# Tuning a nanobody against a Cytophagales antitoxin-domain protein

The target is an antitoxin Xre/MbcA/ParS-like toxin-binding domain-containing protein from Cytophagales.

Target sequence: MNSYLYKLVVNQQHQANQLTMQVSIPQIMTALGGDSVVKRRVETTFDLIDLVNEGLPMQSVKFLQDNLGFSNRLMSHLLAISESTYQRRIRAKSSLTKDETEKVISLSELYAKGIDILGSPEKFHYWLDSPNYALGNRKPIDLLNSTVGRQEAMEILFRIQYGIYS

Starting nanobody, numbered sequentially along its chain: QVQLQESGGGLVQPGGSLRLSCAASGFTFDDAPMSWVRQAPGEGREWVSSINWNGDRTYYADSVKGRFTIARDNVKNTLYLLMDSLKSDDTAVYYCARSESAIMSFDSWGQGTQVTVSS

Predicted structure:
């Protein structure tokens, strides 16, 4: 068994820990609007687990949507709700479910890593819409509706960061 | 059906200014990111600027940053591009573009408006 693949598989089986090992908690919280939007202190992995169990406020989702440059249609699709439900929740400032919060945190990690690696929101947005050879000429944006797809997009960013591409 | 109609183009001297408008209909305007894309003679289309659905984020190509300003009016369903300090390299047909999903994923364009910068 390839020791690199084994280490990667073991880390991915620790969902919250694997996510925080790739992107820091401060970067996640910044992507979600920081202290002005999330009114609890989130400093540790256990704080993040507690946040998932409580559910994120819709204001964090709006903040992340703005960072990602996504339409209401795409954002609602990624959360598996209708556009009308999405807009109503924004106006009502309601909280997300646990499943919705996990998707939003996963997307916030992708955004934070993408900005850090690619250098600007403009370059991140170009990358999202660009067919990628390592993805079988799929666009990273077309993979974001599943946990596996978001993990594959993150893996590409990891490869860029450590100079494995080309 | 999506309709995008650009206007406000014309002939201008280097250093001059223009304001482009794009009237949108046939979709819910404030649900989607919008962009300006330009095409110079003999070249492919070049992304110029984008704005998210509610106007809180704007993005610019390096070639226009600091000179161009994108704005939207979600009440009038209109997209704008304010162009200052125009250069001959800005000569192009300017297209209004809608994105169905993400800010750089263009799925609809207008007919374009010609901007010509010459002395």

All structures here are computed, so every binding outcome is a prediction rather than a measurement.

## Trial 1

What do the binder replacements N52S and N54S in CDR2 do?

The design is predicted to bind far better, and both are kept. S52 retains a hydrogen bond to target D66 and now packs against it, while position 54 goes from glancing contact to backbone and side-chain hydrogen bonds with D66. Small hydroxyl side chains probably let the loop close around this carboxylate.

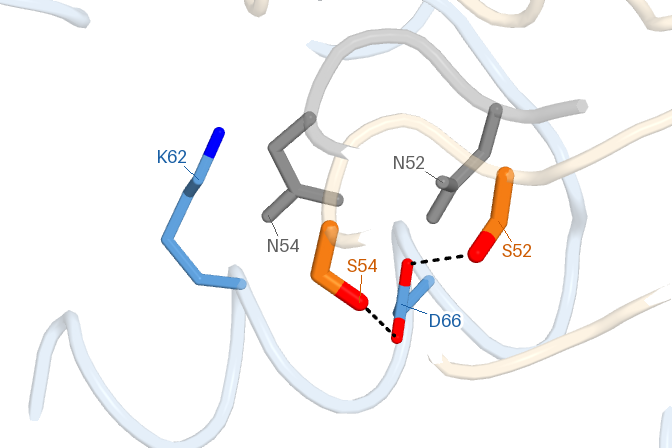
N52S and N54S beside target K62 and D66, with old side chains gray, new ones orange and target residues blue. Dashes in these pictures mark polar contacts in a single prediction; the text goes by what most predictions agree on, which may be fewer bonds.

## Trial 2

What follows from R57K in CDR2 and A102V in CDR3?

The modelled interaction gets stronger, and both carry forward. K57 preserves the hydrogen bond to target N67. Where A102 rested on target F70, V102 lies against G69 and H125 and bonds backbone to backbone with G69. That may anchor CDR3, though neither replacement is tested alone.

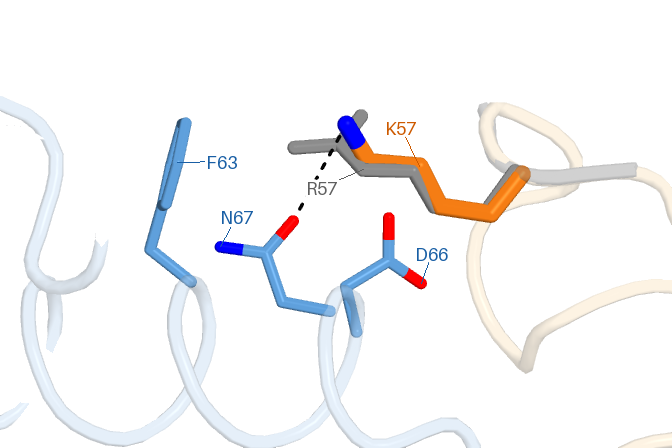
R57K near target F63, D66 and N67.

## Trial 3

How does CDR3 respond to S101D and V102I?

This variant is predicted to bind worse and is dropped. D101 keeps serine's contact with target F70 but brings negative charge close to D129. I102 packs much as valine does, without the backbone bond to target G69. Either change could be responsible.

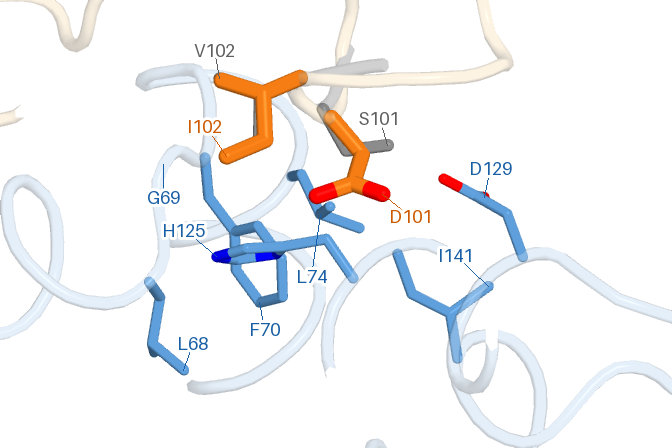
S101D and V102I among target G69, F70, H125 and D129.

## Trial 4

What happens with S52N and V102P?

The modelled interaction weakens, so neither stays. N52 still hydrogen-bonds to target D66, but binder S54 loses its backbone bond there. Proline has no amide hydrogen to donate, which likely explains the lost bond to target G69.

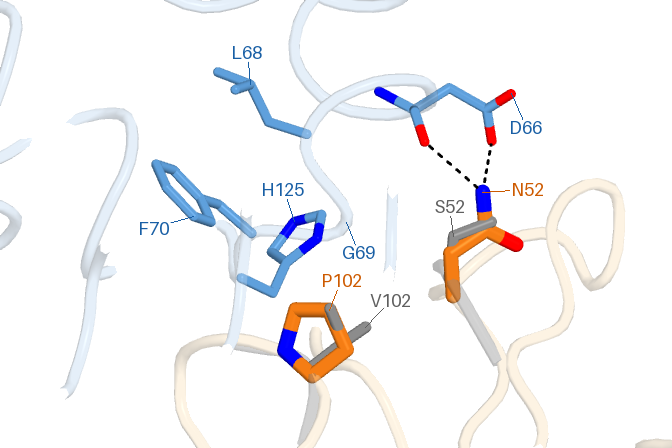
S52N and V102P with target D66, G69 and H125.

## Trial 5

What is the effect of W53Y and S101Y?

Predicted binding is worse, and the pair is discarded. Y53 still covers target K62, Q65 and D66 but lacks tryptophan's hydrogen bond to D66. Y101 leaves target F70 for S71, R73 and L74, and the backbone bond to G69 shifts from binder V102 to I103. The new contacts apparently fail to offset the losses.

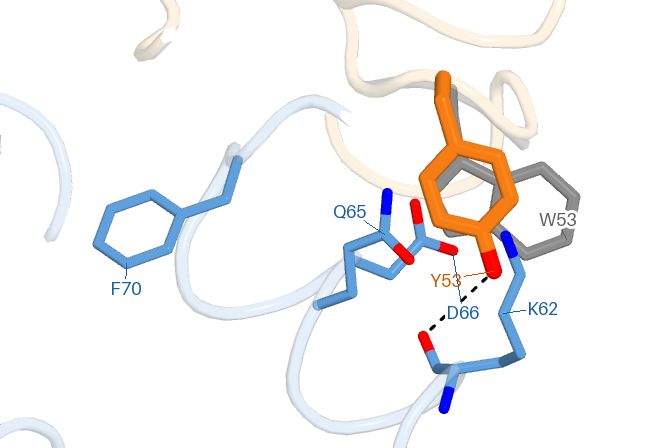
W53Y against target K62, Q65 and D66.

## Trial 6

How do A32Y, D56R and M104G, one in each CDR, fare together?

They are predicted to bind better, giving the new best design so far. R56 turns a like-charge encounter with target D66 into a salt bridge and hydrogen-bonds to N67 and the F63 backbone. Y32 rests on target S71, which alanine only grazed, while G104 gives up methionine's packing on target Y126 and D129. The credit cannot be divided among the three.

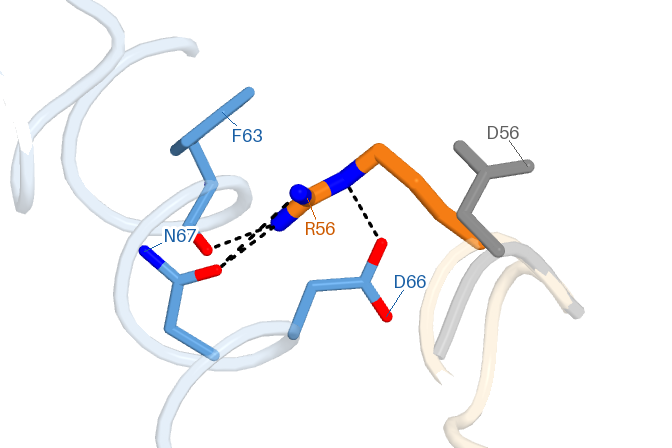
D56R beside target F63, D66 and N67.

## Trial 7

What if R56D, K57R and V102A restore three starting residues?

Predicted binding is about the same, and the best design so far stands. D56 loses the salt bridge to target D66, but R57 packs there and hydrogen-bonds to target N67, perhaps compensating. A102 keeps valine's contacts, including the backbone bond to target G69. R56 therefore looks dispensable in this setting.

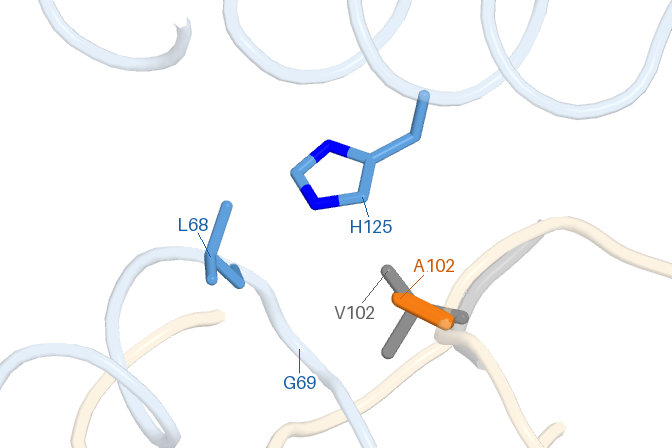
V102A near target L68, G69 and H125.

## Trial 8

What comes of combining R56G, Y59P and G104D?

The variant is predicted to bind far worse and is rejected. It cannot be placed reliably on the target, so its contacts are unknown. Plausible causes include removing arginine's salt bridge to target D66, losing tyrosine's packing on target P121, E122 and H125, and putting an acid near target D129.

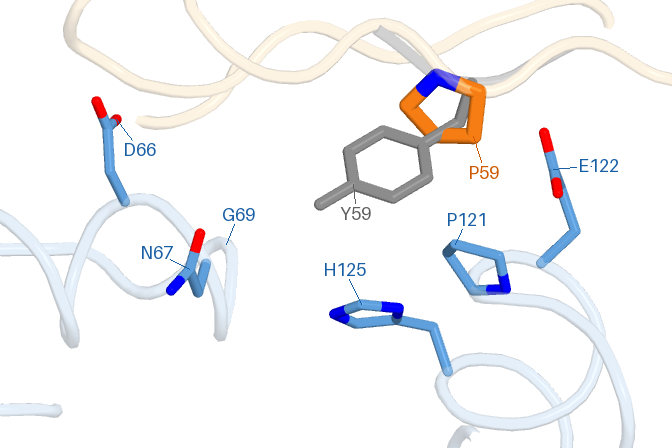
Y59P, with the variant overlaid on the earlier design's pose, near target N67, P121, E122 and H125.

## Trial 9

Where do Y32Q and V102Y lead?

The modelled interaction gets much weaker, and neither is retained. Q32 only brushes target S71, where tyrosine packed. Y102 still meets target H125 but loses both packing and backbone bonding with G69, suggesting that the ring is too bulky here.

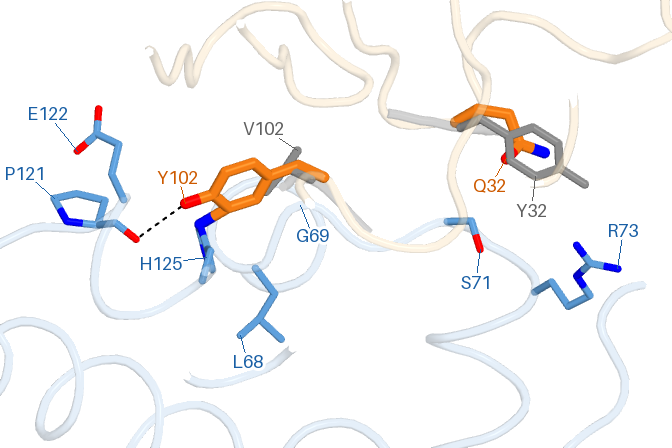
Y32Q and V102Y with target G69, S71 and H125.

## Trial 10

Do the conservative replacements D31E, S101T and I103L matter?

The modelled interaction is essentially unchanged, and they are not adopted. In CDR1, E31 keeps bonds to target Q87 and the N72 backbone. T101 adds contact with target I141, and L103 trades target E122 for Y126 while staying on H125. Similar side chains seem tolerated.

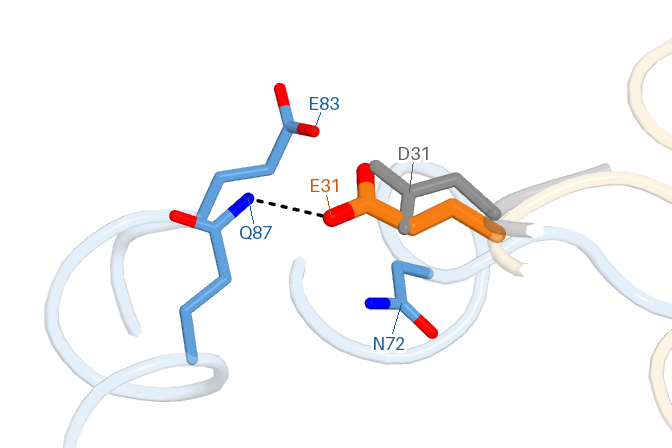
D31E beside target N72, E83 and Q87.

## Trial 11

What results from D31S with S54D?

The design is predicted to bind far worse and is set aside. S31 keeps aspartate's bonds to target N72 and Q87 and removes a like charge near E83. D54 is the likelier culprit, since it exchanges serine's hydrogen bonds to target D66 for a close approach between two acids.

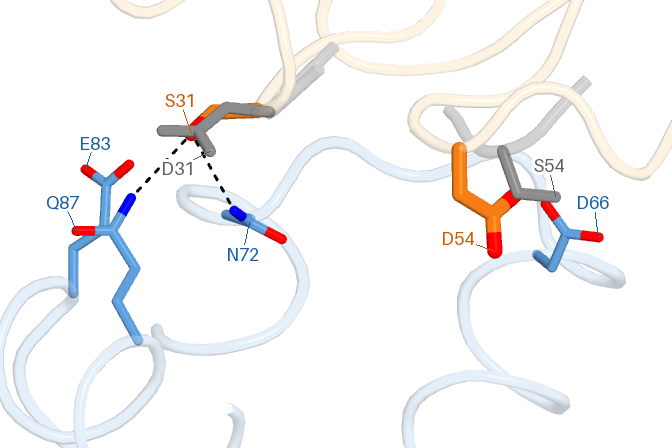
D31S and S54D with target D66, N72, E83 and Q87.

## Trial 12

How does the binder handle R56G and V102G?

Its modelled interaction gets weaker, so the glycines are not kept. G56 hardly reaches target D66, and G102 loses packing on target H125 and the backbone bond to G69. Binder K57 regains a hydrogen bond to target N67, apparently too little to compensate.

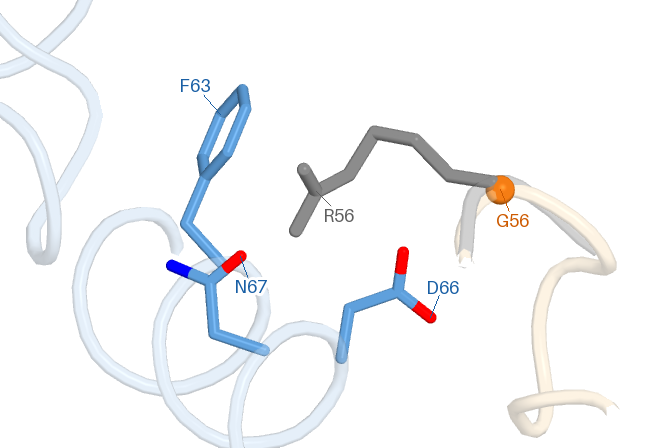
R56G near target F63, D66 and N67.

## Trial 13

What do S54T and E100A change?

Predicted binding becomes far worse, and both are dropped. A100 loses glutamate's salt bridge to target R73, hydrogen bonds to S71 and packing on L74. T54 keeps a side-chain bond to target D66 but loses the backbone one. The losses at binder position 100 look larger, although both replacements may contribute.

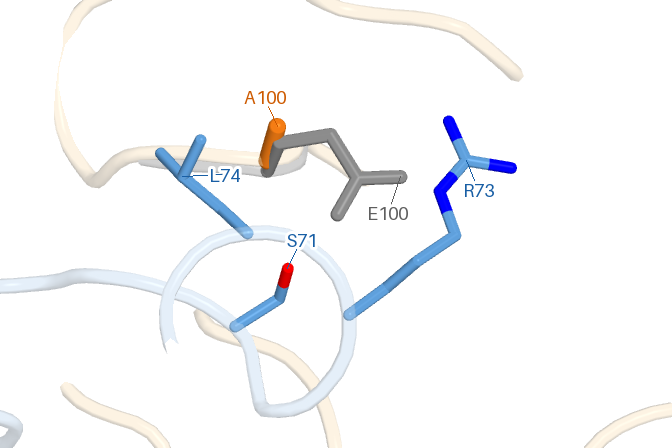
E100A beside target S71, R73 and L74.

## Trial 14

What about S101G together with G104K?

Predicted binding holds level, leaving the best design so far in place. G101 largely lets go of target F70. Unlike glycine, K104 packs against target Y126 and D129 and hydrogen-bonds to S130. The effects may cancel, or both may be small.

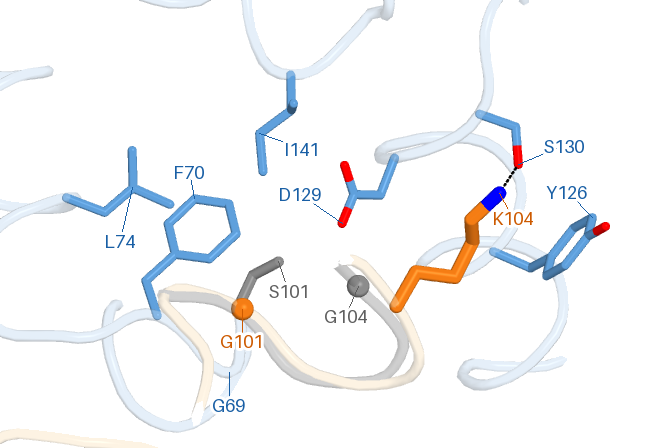
S101G and G104K among target F70, Y126, D129 and S130.

## Trial 15

How does S52T fare alongside V102P?

The pair is predicted to bind worse and is not kept. T52 maintains serine's contacts with target D66 and adds G69, while binder P33 loses contact with target G69 and F70. P102 again forfeits the backbone bond to target G69, a likely cost shared with trial 4.

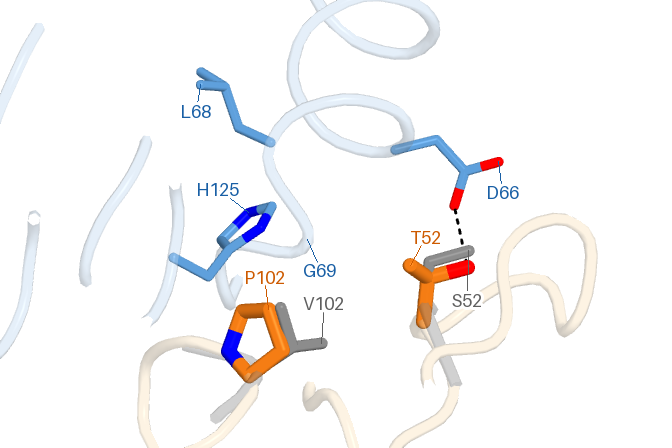
S52T and V102P with target D66, G69 and H125.

## Trial 16

What happens when T58H accompanies G104K?

The modelled interaction stays about as strong, and neither is adopted. Like threonine, H58 only skims target E122. K104 again reaches target Y126, D129 and S130, yet brings no predicted benefit, which the contacts do not explain.

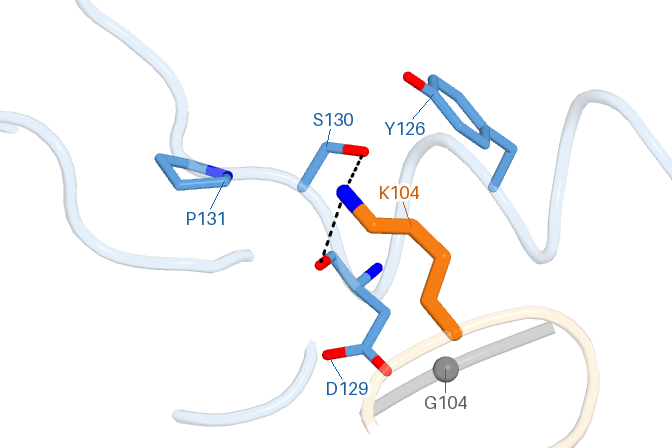
G104K near target Y126, D129 and S130.

## What this target wants from a binder

The best design overall comes from trial 6. It carries A32Y, N52S, N54S, D56R, R57K, A102V and M104G, and is predicted to bind far better than the starting nanobody.

Final sequence: QVQLQESGGGLVQPGGSLRLSCAASGFTFDDYPMSWVRQAPGEGREWVSSISWSGRKTYYADSVKGRFTIARDNVKNTLYLLMDSLKSDDTAVYYCARSESVIGSFDSWGQGTQVTVSS

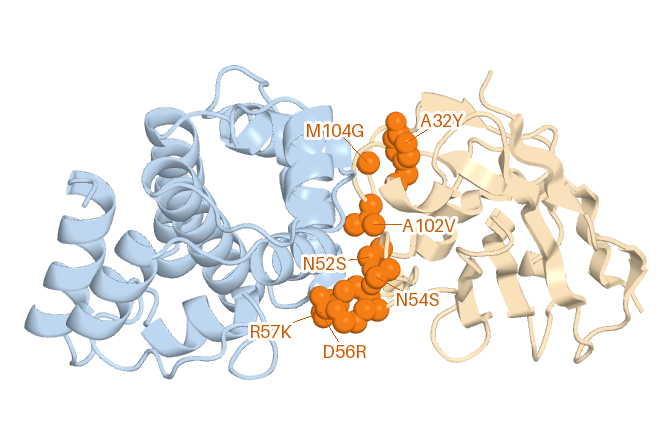
The final complex, with the target pale blue, the binder pale orange and side chains that differ from the start as orange spheres.

Because replacements come in groups, preferences at single positions are inferences. The predictions favor a CDR2 that surrounds target D66 with hydrogen-bond donors: serines at binder positions 52 and 54 and tryptophan at 53. An arginine at either 56 or 57 can engage target D66 and N67. Binder Y59 supplies an aromatic face for target P121, E122 and H125, and binder Y32 does the same for target S71.

In CDR3, they favor glutamate at 100, paired with target R73, and a compact valine or alanine at 102 that holds the backbone bond to target G69. Binder positions 31, 58, 103 and 104 appear more forgiving, and 101 accepts small neutral residues.

The predictions argue against acids at binder positions 54 and 101, next to target D66 and D129 respectively. They also disfavor giving up binder E100 or Y59, and placing proline, glycine or side chains larger than valine at 102.